Researcher: A methionine on a strand of the target sits at the centre of this site. The target is the biotin carboxyl carrier protein of acetyl-CoA carboxylase from uncultured Oscillibacter sp.: STPAPAAPAARPADGPVIAAPLVGTYYATPAPDQPPFVAVGDTVKKGQTVCLIEAMKMMSEVPAPCDCVIEEVLKASGELVAFEEPLFRYRAV

The starting nanobody, numbered sequentially rather than by an antibody scheme, is: EVQLQASGGGLVQAGGSLRLSCAASGSIKYIFERAWYRQSPGKERELVAKSFFGEITYADSVKGRFTISNDAAKNTVDLQMNSLKPEDTAVYYCNANLILSSSPGGQSVDVWGQGTQVTVSS

A model of the two together, with the target as the first chain:
């Protein structure tokens, strides 16, 4: 019944995340002179590419799992990511 | 399908310059890596210059003399070769890693062009 203040430090996963489907290197853009696939606040459709992951000299597109709004981008281009590592926080629409 | 077309090779005297160009054609969604390699007779193919998501790498033997540039809107990559030496004589190959417009799932492919001969005479 008491509205508590936000407790951001206690929420390691603030809602659903888009997770890496494979181990590899994260890239936010489709090419070095192109804008990122998504930014904070963007609405994306289910299946829309949100980033690339490079593994074993092969790039794979990562699709959005649903129609959603991107609330946080958790990785930067060039970072290594593990299987199921969170890449984006989102809010379903 | 996707083809890479290399051009600009030829015969040049030592100290001269050449500009190689590599044009990509086909149904390409993205090109994220572009490279030039060369192979001299009796040697293994070696990397000359590479652009990968904006990071440029040159072989030590060409640093300061060669410059890679690209134009993603035109799907071309050029190699400006200055202060050429007889040791630069080789067949030069362009290479790209890209995602095809038609690929389900968006997996990348590695594509190679035909070689173009560069000969530097003394």
């Amino acid at each position: 019944s008491t509205p508590a203040p936000a407790a951001p430090a206690a929420r390691p996963a603030d809602g659903p995340v888009i997770a890496a489907p494979l181990v590899g290197t994260y890239y936010a853009t489709p090419a070095p002179d192109q804008p990122p696939f998504v930014a904070v606040g963007d609405t994306v459709k289910k299946g829309q590419t949100v980033c690339l992951i490079e593994a074993m000299k092969m790039m794979s597109e990562v699709p959005a799992p649903c129609d959603c709004v991107i609330e946080e981008v958790l990785k930067a281009s060039g970072e290594l990511v593990a299987f199921e590592e969170p890449l984006f926080r989102y809010r379903a629409v | 399908e996707v083809q890479l077309q290399a051009s600009g090779g030829g015969l040049v005297q030592a100290g001269g310059s050449l500009r190689l160009s590599c044009a990509a054609s086909g149904s390409i969604k993205y090109i994220f890596e572009r490279a030039w390699y060369r192979q001299s007779p009796g040697k293994e193919r070696e990397l000359v210059a590479k652009s990968f998501f904006g990071e440029i790498t040159y072989a030590d033997s060409v640093k300061g003399r060669f410059t890679i540039s690209n134009d993603a809107a035109k799907n071309t990559v050029d190699l400006q070769m200055n202060s050429l030496k007889p040791e630069d004589t080789a067949v030069y190959y362009c290479n790209a890693n890209l995602i095809l417009s038609s690929s389900p799932g968006g997996q990348s492919v590695d594509v190679w062009g035909q070689g173009t001969q560069v000969t530097v005479s003394s």

How do they meet?

Modeller: All structures and outcomes here are computed predictions, unconfirmed by experiment. That methionine, target M59, touches binder F32, F53, I99 and S108, and S108 also pairs with its backbone. Binder K29 forms a salt bridge with target E61, Y30 rests on target P30 and F37, and F52 meets target Y27. This design is our first template.

Researcher: What does F53T/I99Y do, in CDR2 and CDR3?

Modeller: Predicted affinity falls. Threonine may cover target Y27, A31 and M59 less well than phenylalanine, but the variant has no reliable pose, and neither mutation is isolated.

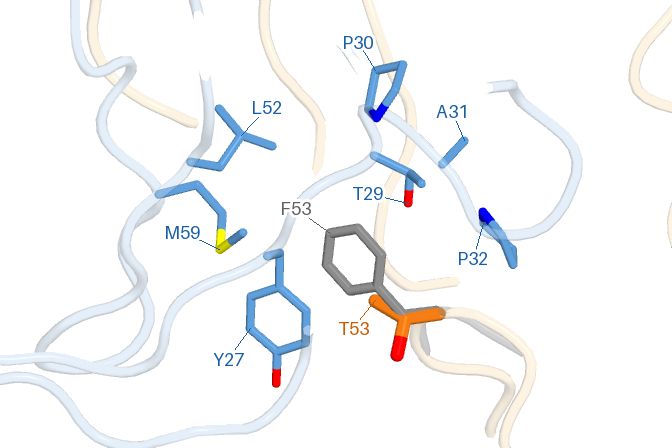
F53T overlaid on the template's pose, with the old side chain gray, the new one orange, and target residues including Y27 and M59 blue. These views use one predicted model apiece and draw its polar contacts as dashes; the discussion ignores those that don't recur across predictions.

Researcher: And F53R/G106Y/S108P?

Modeller: It is predicted to bind far more weakly, and its placement is uncertain. Proline lacks an amide hydrogen, so it could disrupt the backbone pairing between position 108 and target M59.

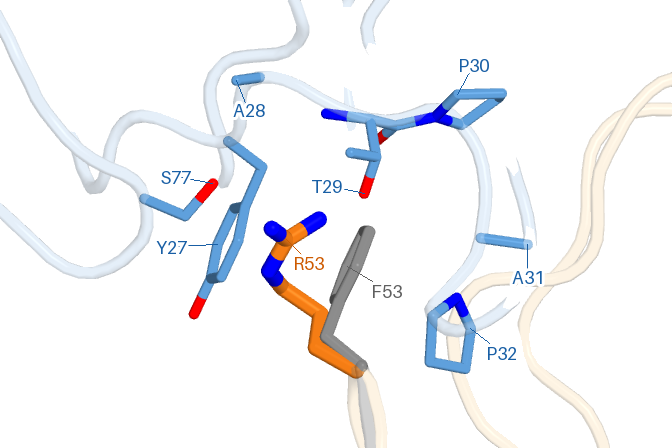
F53R overlaid on the template's pose, near target Y27 and T29.

Researcher: What about K29R/F32Y/F53Y, across CDR1 and CDR2?

Modeller: It is inferior by the score. R29 keeps the salt bridge, Y32 adds hydrogen bonds to the target backbone at K57 and M59, and Y53 bonds to target T29. These contacts don't explain the decline.

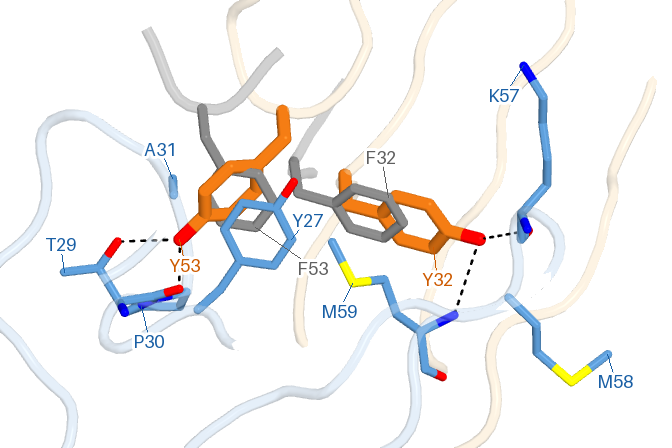
F53Y and F32Y with target T29, K57 and M59.

Researcher: And F53R alone?

Modeller: Predicted affinity rises, making this the template. Arginine keeps target Y27 and A31, trades M59 for P32, and hydrogen-bonds to T29 and the backbone of T29 and P30. Its guanidinium probably suits this loop's carbonyls. The earlier loss with F53R therefore seems to stem from its companion mutations.

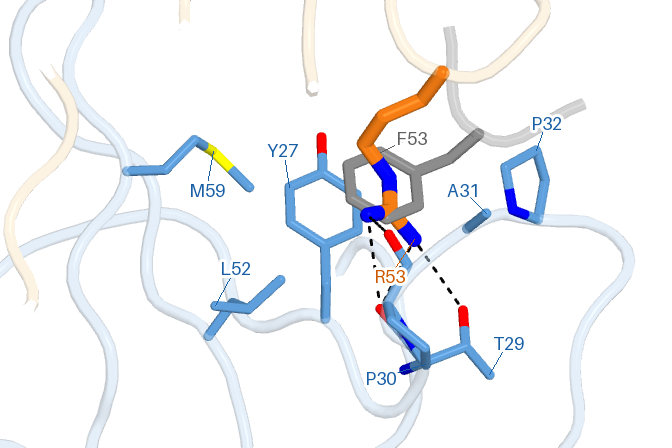
F53R with target Y27 and the T29 to P32 loop.

Researcher: What happens next door, with F52Y?

Modeller: It is predicted to be neutral, so the template stays. F52 now lies against target E54 and M59, and tyrosine adds a hydrogen bond to E54. That bond may only repay the cost of shedding water.

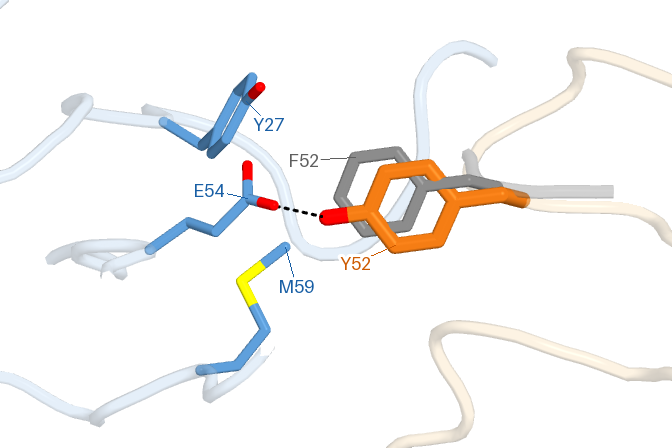
F52Y with target Y27, E54 and M59.

Researcher: How does F32Y/F52H/Q107A fare?

Modeller: Predicted affinity falls sharply. Y32 bonds to the target's K57 backbone but leaves L52, H52 swaps packing on target E54 and M59 for a hydrogen bond to E54, and A107 still touches target M58. Polar bonds may be poor compensation for the lost packing.

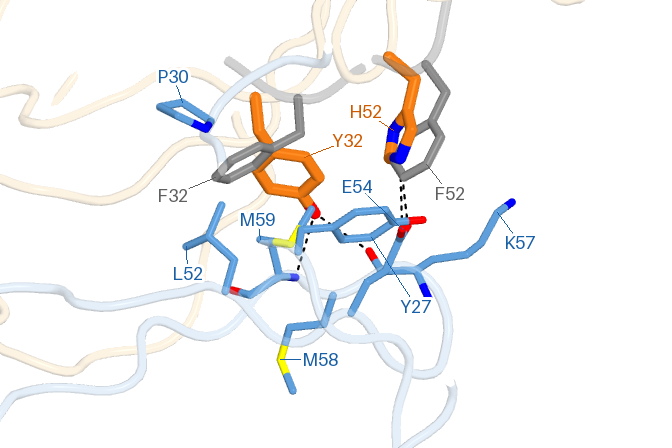
F32Y and F52H with target L52, E54 and K57.

Researcher: And F52L/R53Y/N97S?

Modeller: It is far inferior by the score, with no dependable pose. Losing arginine's bonds to the target loop is one plausible cause.

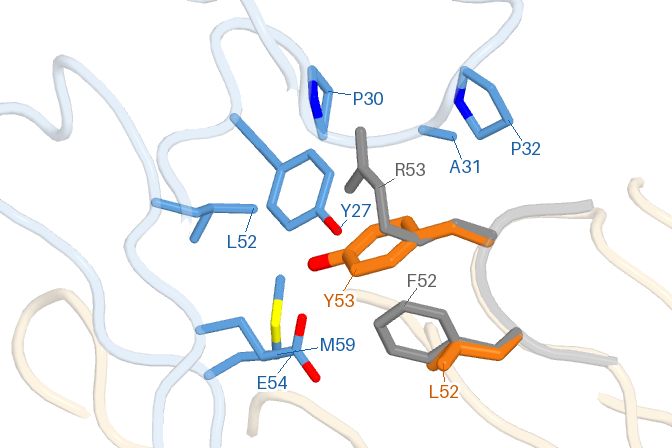
R53Y and F52L overlaid on the template's pose, near target Y27 and E54.

Researcher: What about F52H/R53F?

Modeller: The pair is predicted to be strongly deleterious. Its contacts are uncertain, but phenylalanine cannot supply arginine's side-chain hydrogen bonds.

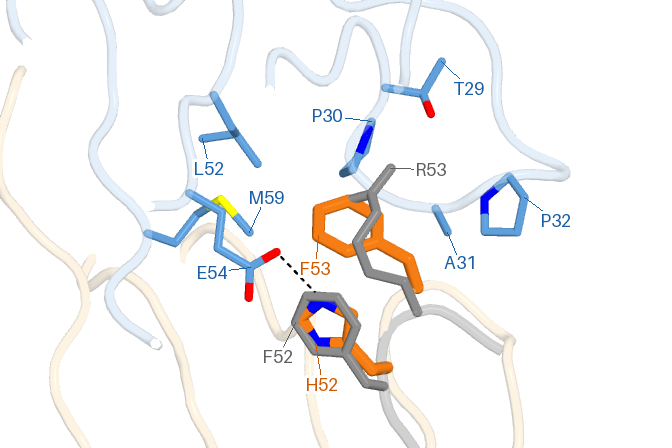
R53F and F52H with target T29, P30 and E54.

Researcher: And F32M/F52H/I99R?

Modeller: Much weaker binding is predicted, although R53 remains. The variant cannot be placed reliably, but replacing both phenyl rings beside target M59 may contribute.

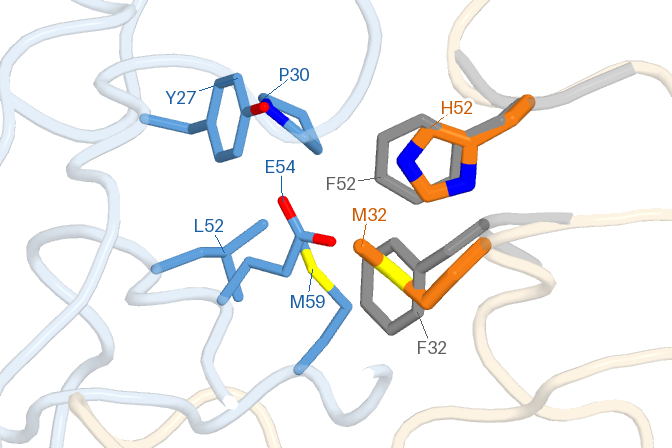
F32M and F52H overlaid on the template's pose, near target L52 and M59.

Researcher: What does N97L/I99M/G105S do in CDR3?

Modeller: It is predicted to bind more tightly and becomes the template. Like their predecessors, L97 only grazes target K57 and M59, M99 rests on target E61, and S105 has no lasting contact. The contacts leave the gain unexplained.

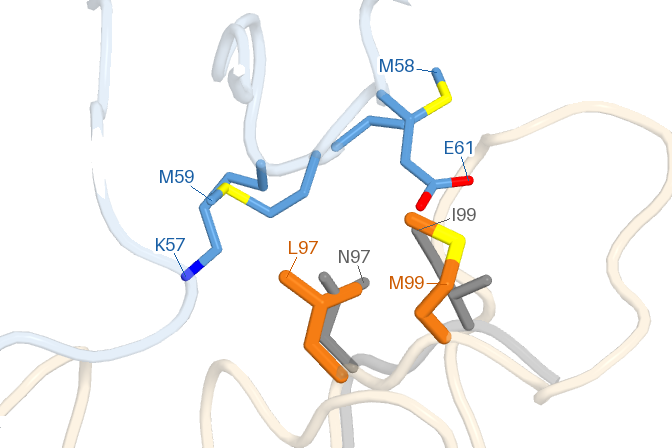
I99M and N97L with target K57, M59 and E61.

Researcher: And L97Q/G106P/Q107E?

Modeller: Predicted affinity drops. Q97 gains a bond to the target's K57 backbone, P106 keeps glycine's backbone bond with target E61, and E107 stays on target M58. No cause is evident there.

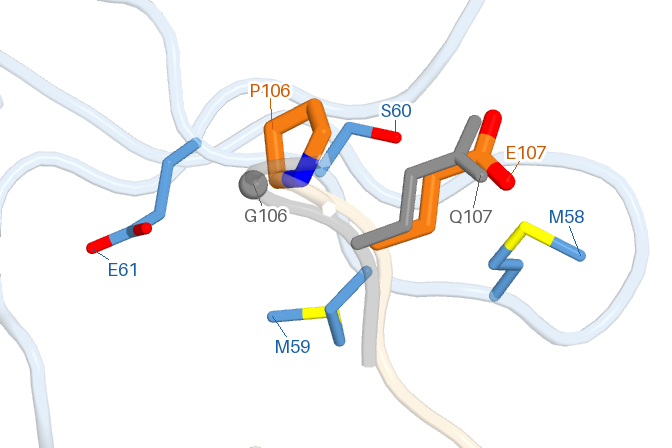
G106P and Q107E with target M58 and E61.

Researcher: How about Y30N/F52I/L97V?

Modeller: It scores as far inferior, and no trustworthy pose emerges. It removes the rings covering target P30, F37, E54 and M59, which may cost packing.

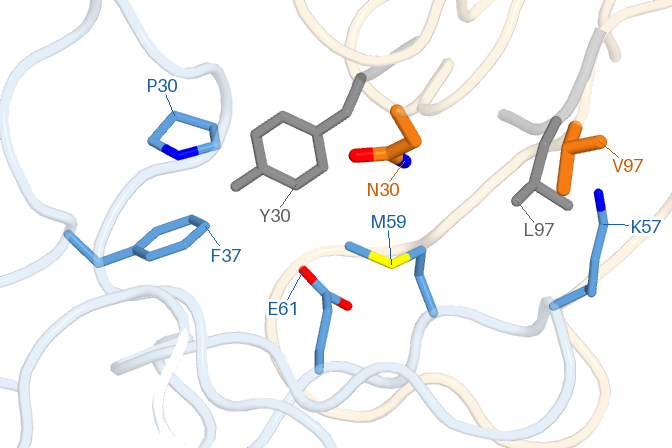
Y30N and L97V overlaid on the template's pose, near target P30, F37 and K57.

Researcher: And G106N/S108L?

Modeller: Predicted affinity falls steeply. In the template, these positions pair with the target backbone at E61 and M59. Larger side chains might disturb that pairing, though the new geometry is uncertain.

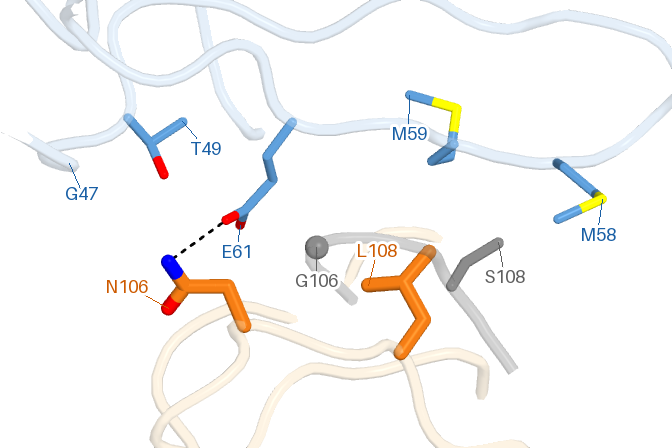
S108L and G106N with target M58, M59 and E61.

Researcher: What about R34M/L100P, in CDR1 and CDR3?

Modeller: The pair is predicted to be beneficial and is carried into the template. Neither position steadily touches the target, before or after. An indirect effect on loop shape or charge is possible.

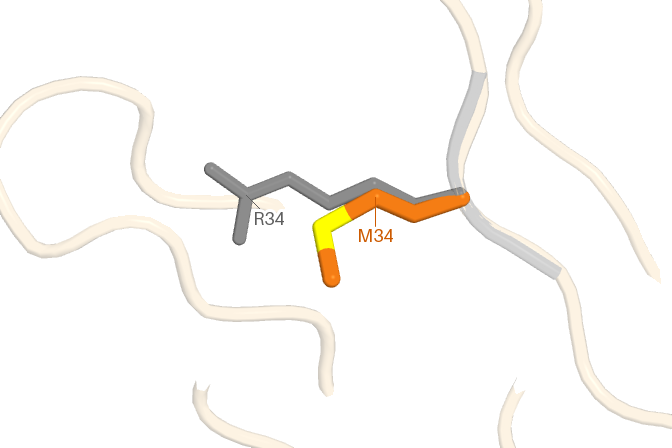
R34M, with no target residue close enough to draw.

Researcher: And R53F/L97Q/Q107A?

Modeller: It is predicted to bind much more weakly. Q97 bonds to the target's K57 backbone and A107 retains target M58. F53 covers the target loop without hydrogen-bonding to it, and F52 leaves target E54, so the cost may lie in CDR2.

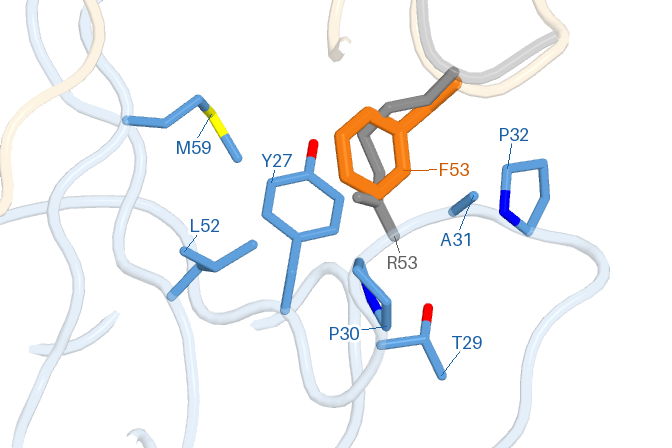
R53F with target Y27, P30 and P32.

Researcher: What does F52H/R53Y/M99I do?

Modeller: A large fall in affinity is predicted. H52 again replaces packing on target E54 with a hydrogen bond, while I99 keeps target E61. Y53 preserves the bonds to target T29 but loses the one to the P30 backbone. Either CDR2 mutation could be responsible.

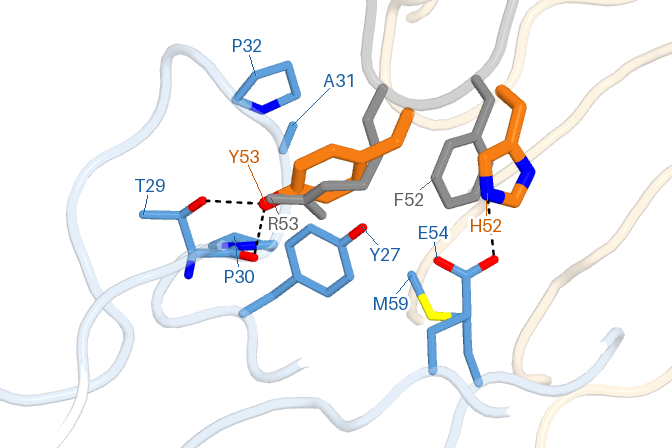
R53Y and F52H with target T29, P30 and E54.

Researcher: And R53W/G54N?

Modeller: It is far inferior by the score. Tryptophan spreads across the target loop and N54 meets target P32, but arginine's hydrogen bonds vanish and F52 loses target E54. Extra packing apparently does not make up for that.

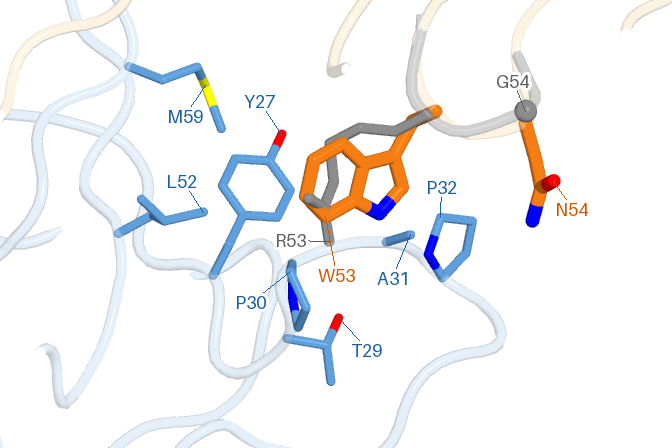
R53W and G54N with target T29, P30 and P32.

Researcher: Which design is best overall?

Modeller: The one carrying R34M/F53R/N97L/I99M/L100P/G105S. It is predicted to bind far more tightly than the start, with moderate confidence in its interface: EVQLQASGGGLVQAGGSLRLSCAASGSIKYIFEMAWYRQSPGKERELVAKSFRGEITYADSVKGRFTISNDAAKNTVDLQMNSLKPEDTAVYYCNALLMPSSSPSGQSVDVWGQGTQVTVSS

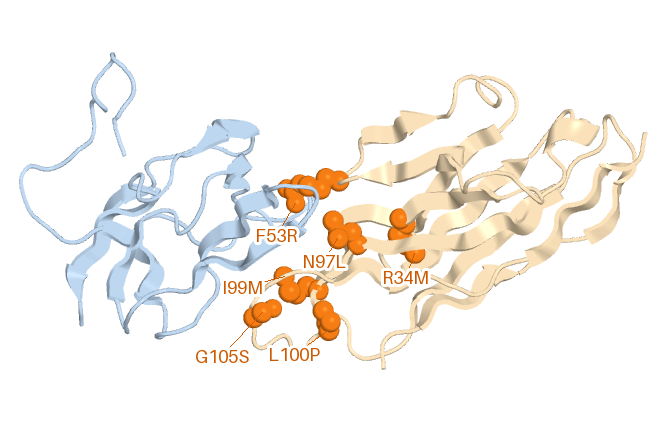
The final complex, with the target pale blue, the binder pale orange and the mutated side chains as orange spheres.

Researcher: What does this target want from a binder?

Modeller: The predictions favor arginine at binder position 53, lying against target Y27 and hydrogen-bonding to T29 and the P30 backbone. It is the only gain traced to a single mutation. They also favor keeping aromatic rings: Y30 on target P30 and F37, F32 on target L52 and M59, and phenylalanine or tyrosine at 52 beside target E54.

Along the target strand, the best design pairs its small G106 and S108 with the E61 and M59 backbone, lays Q107 on M58, and keeps K29's salt bridge to E61. Hydrophobic L97 and M99 rest on target K57 and E61, though their benefit, like that of M34 and P100, is seen only in combination.

The predictions disfavor variants that replace R53 with an aromatic residue, put histidine or an aliphatic residue at 52, or put proline or leucine at 108, although each of these comes with other mutations. An added hydrogen bond does not by itself promise tighter predicted binding.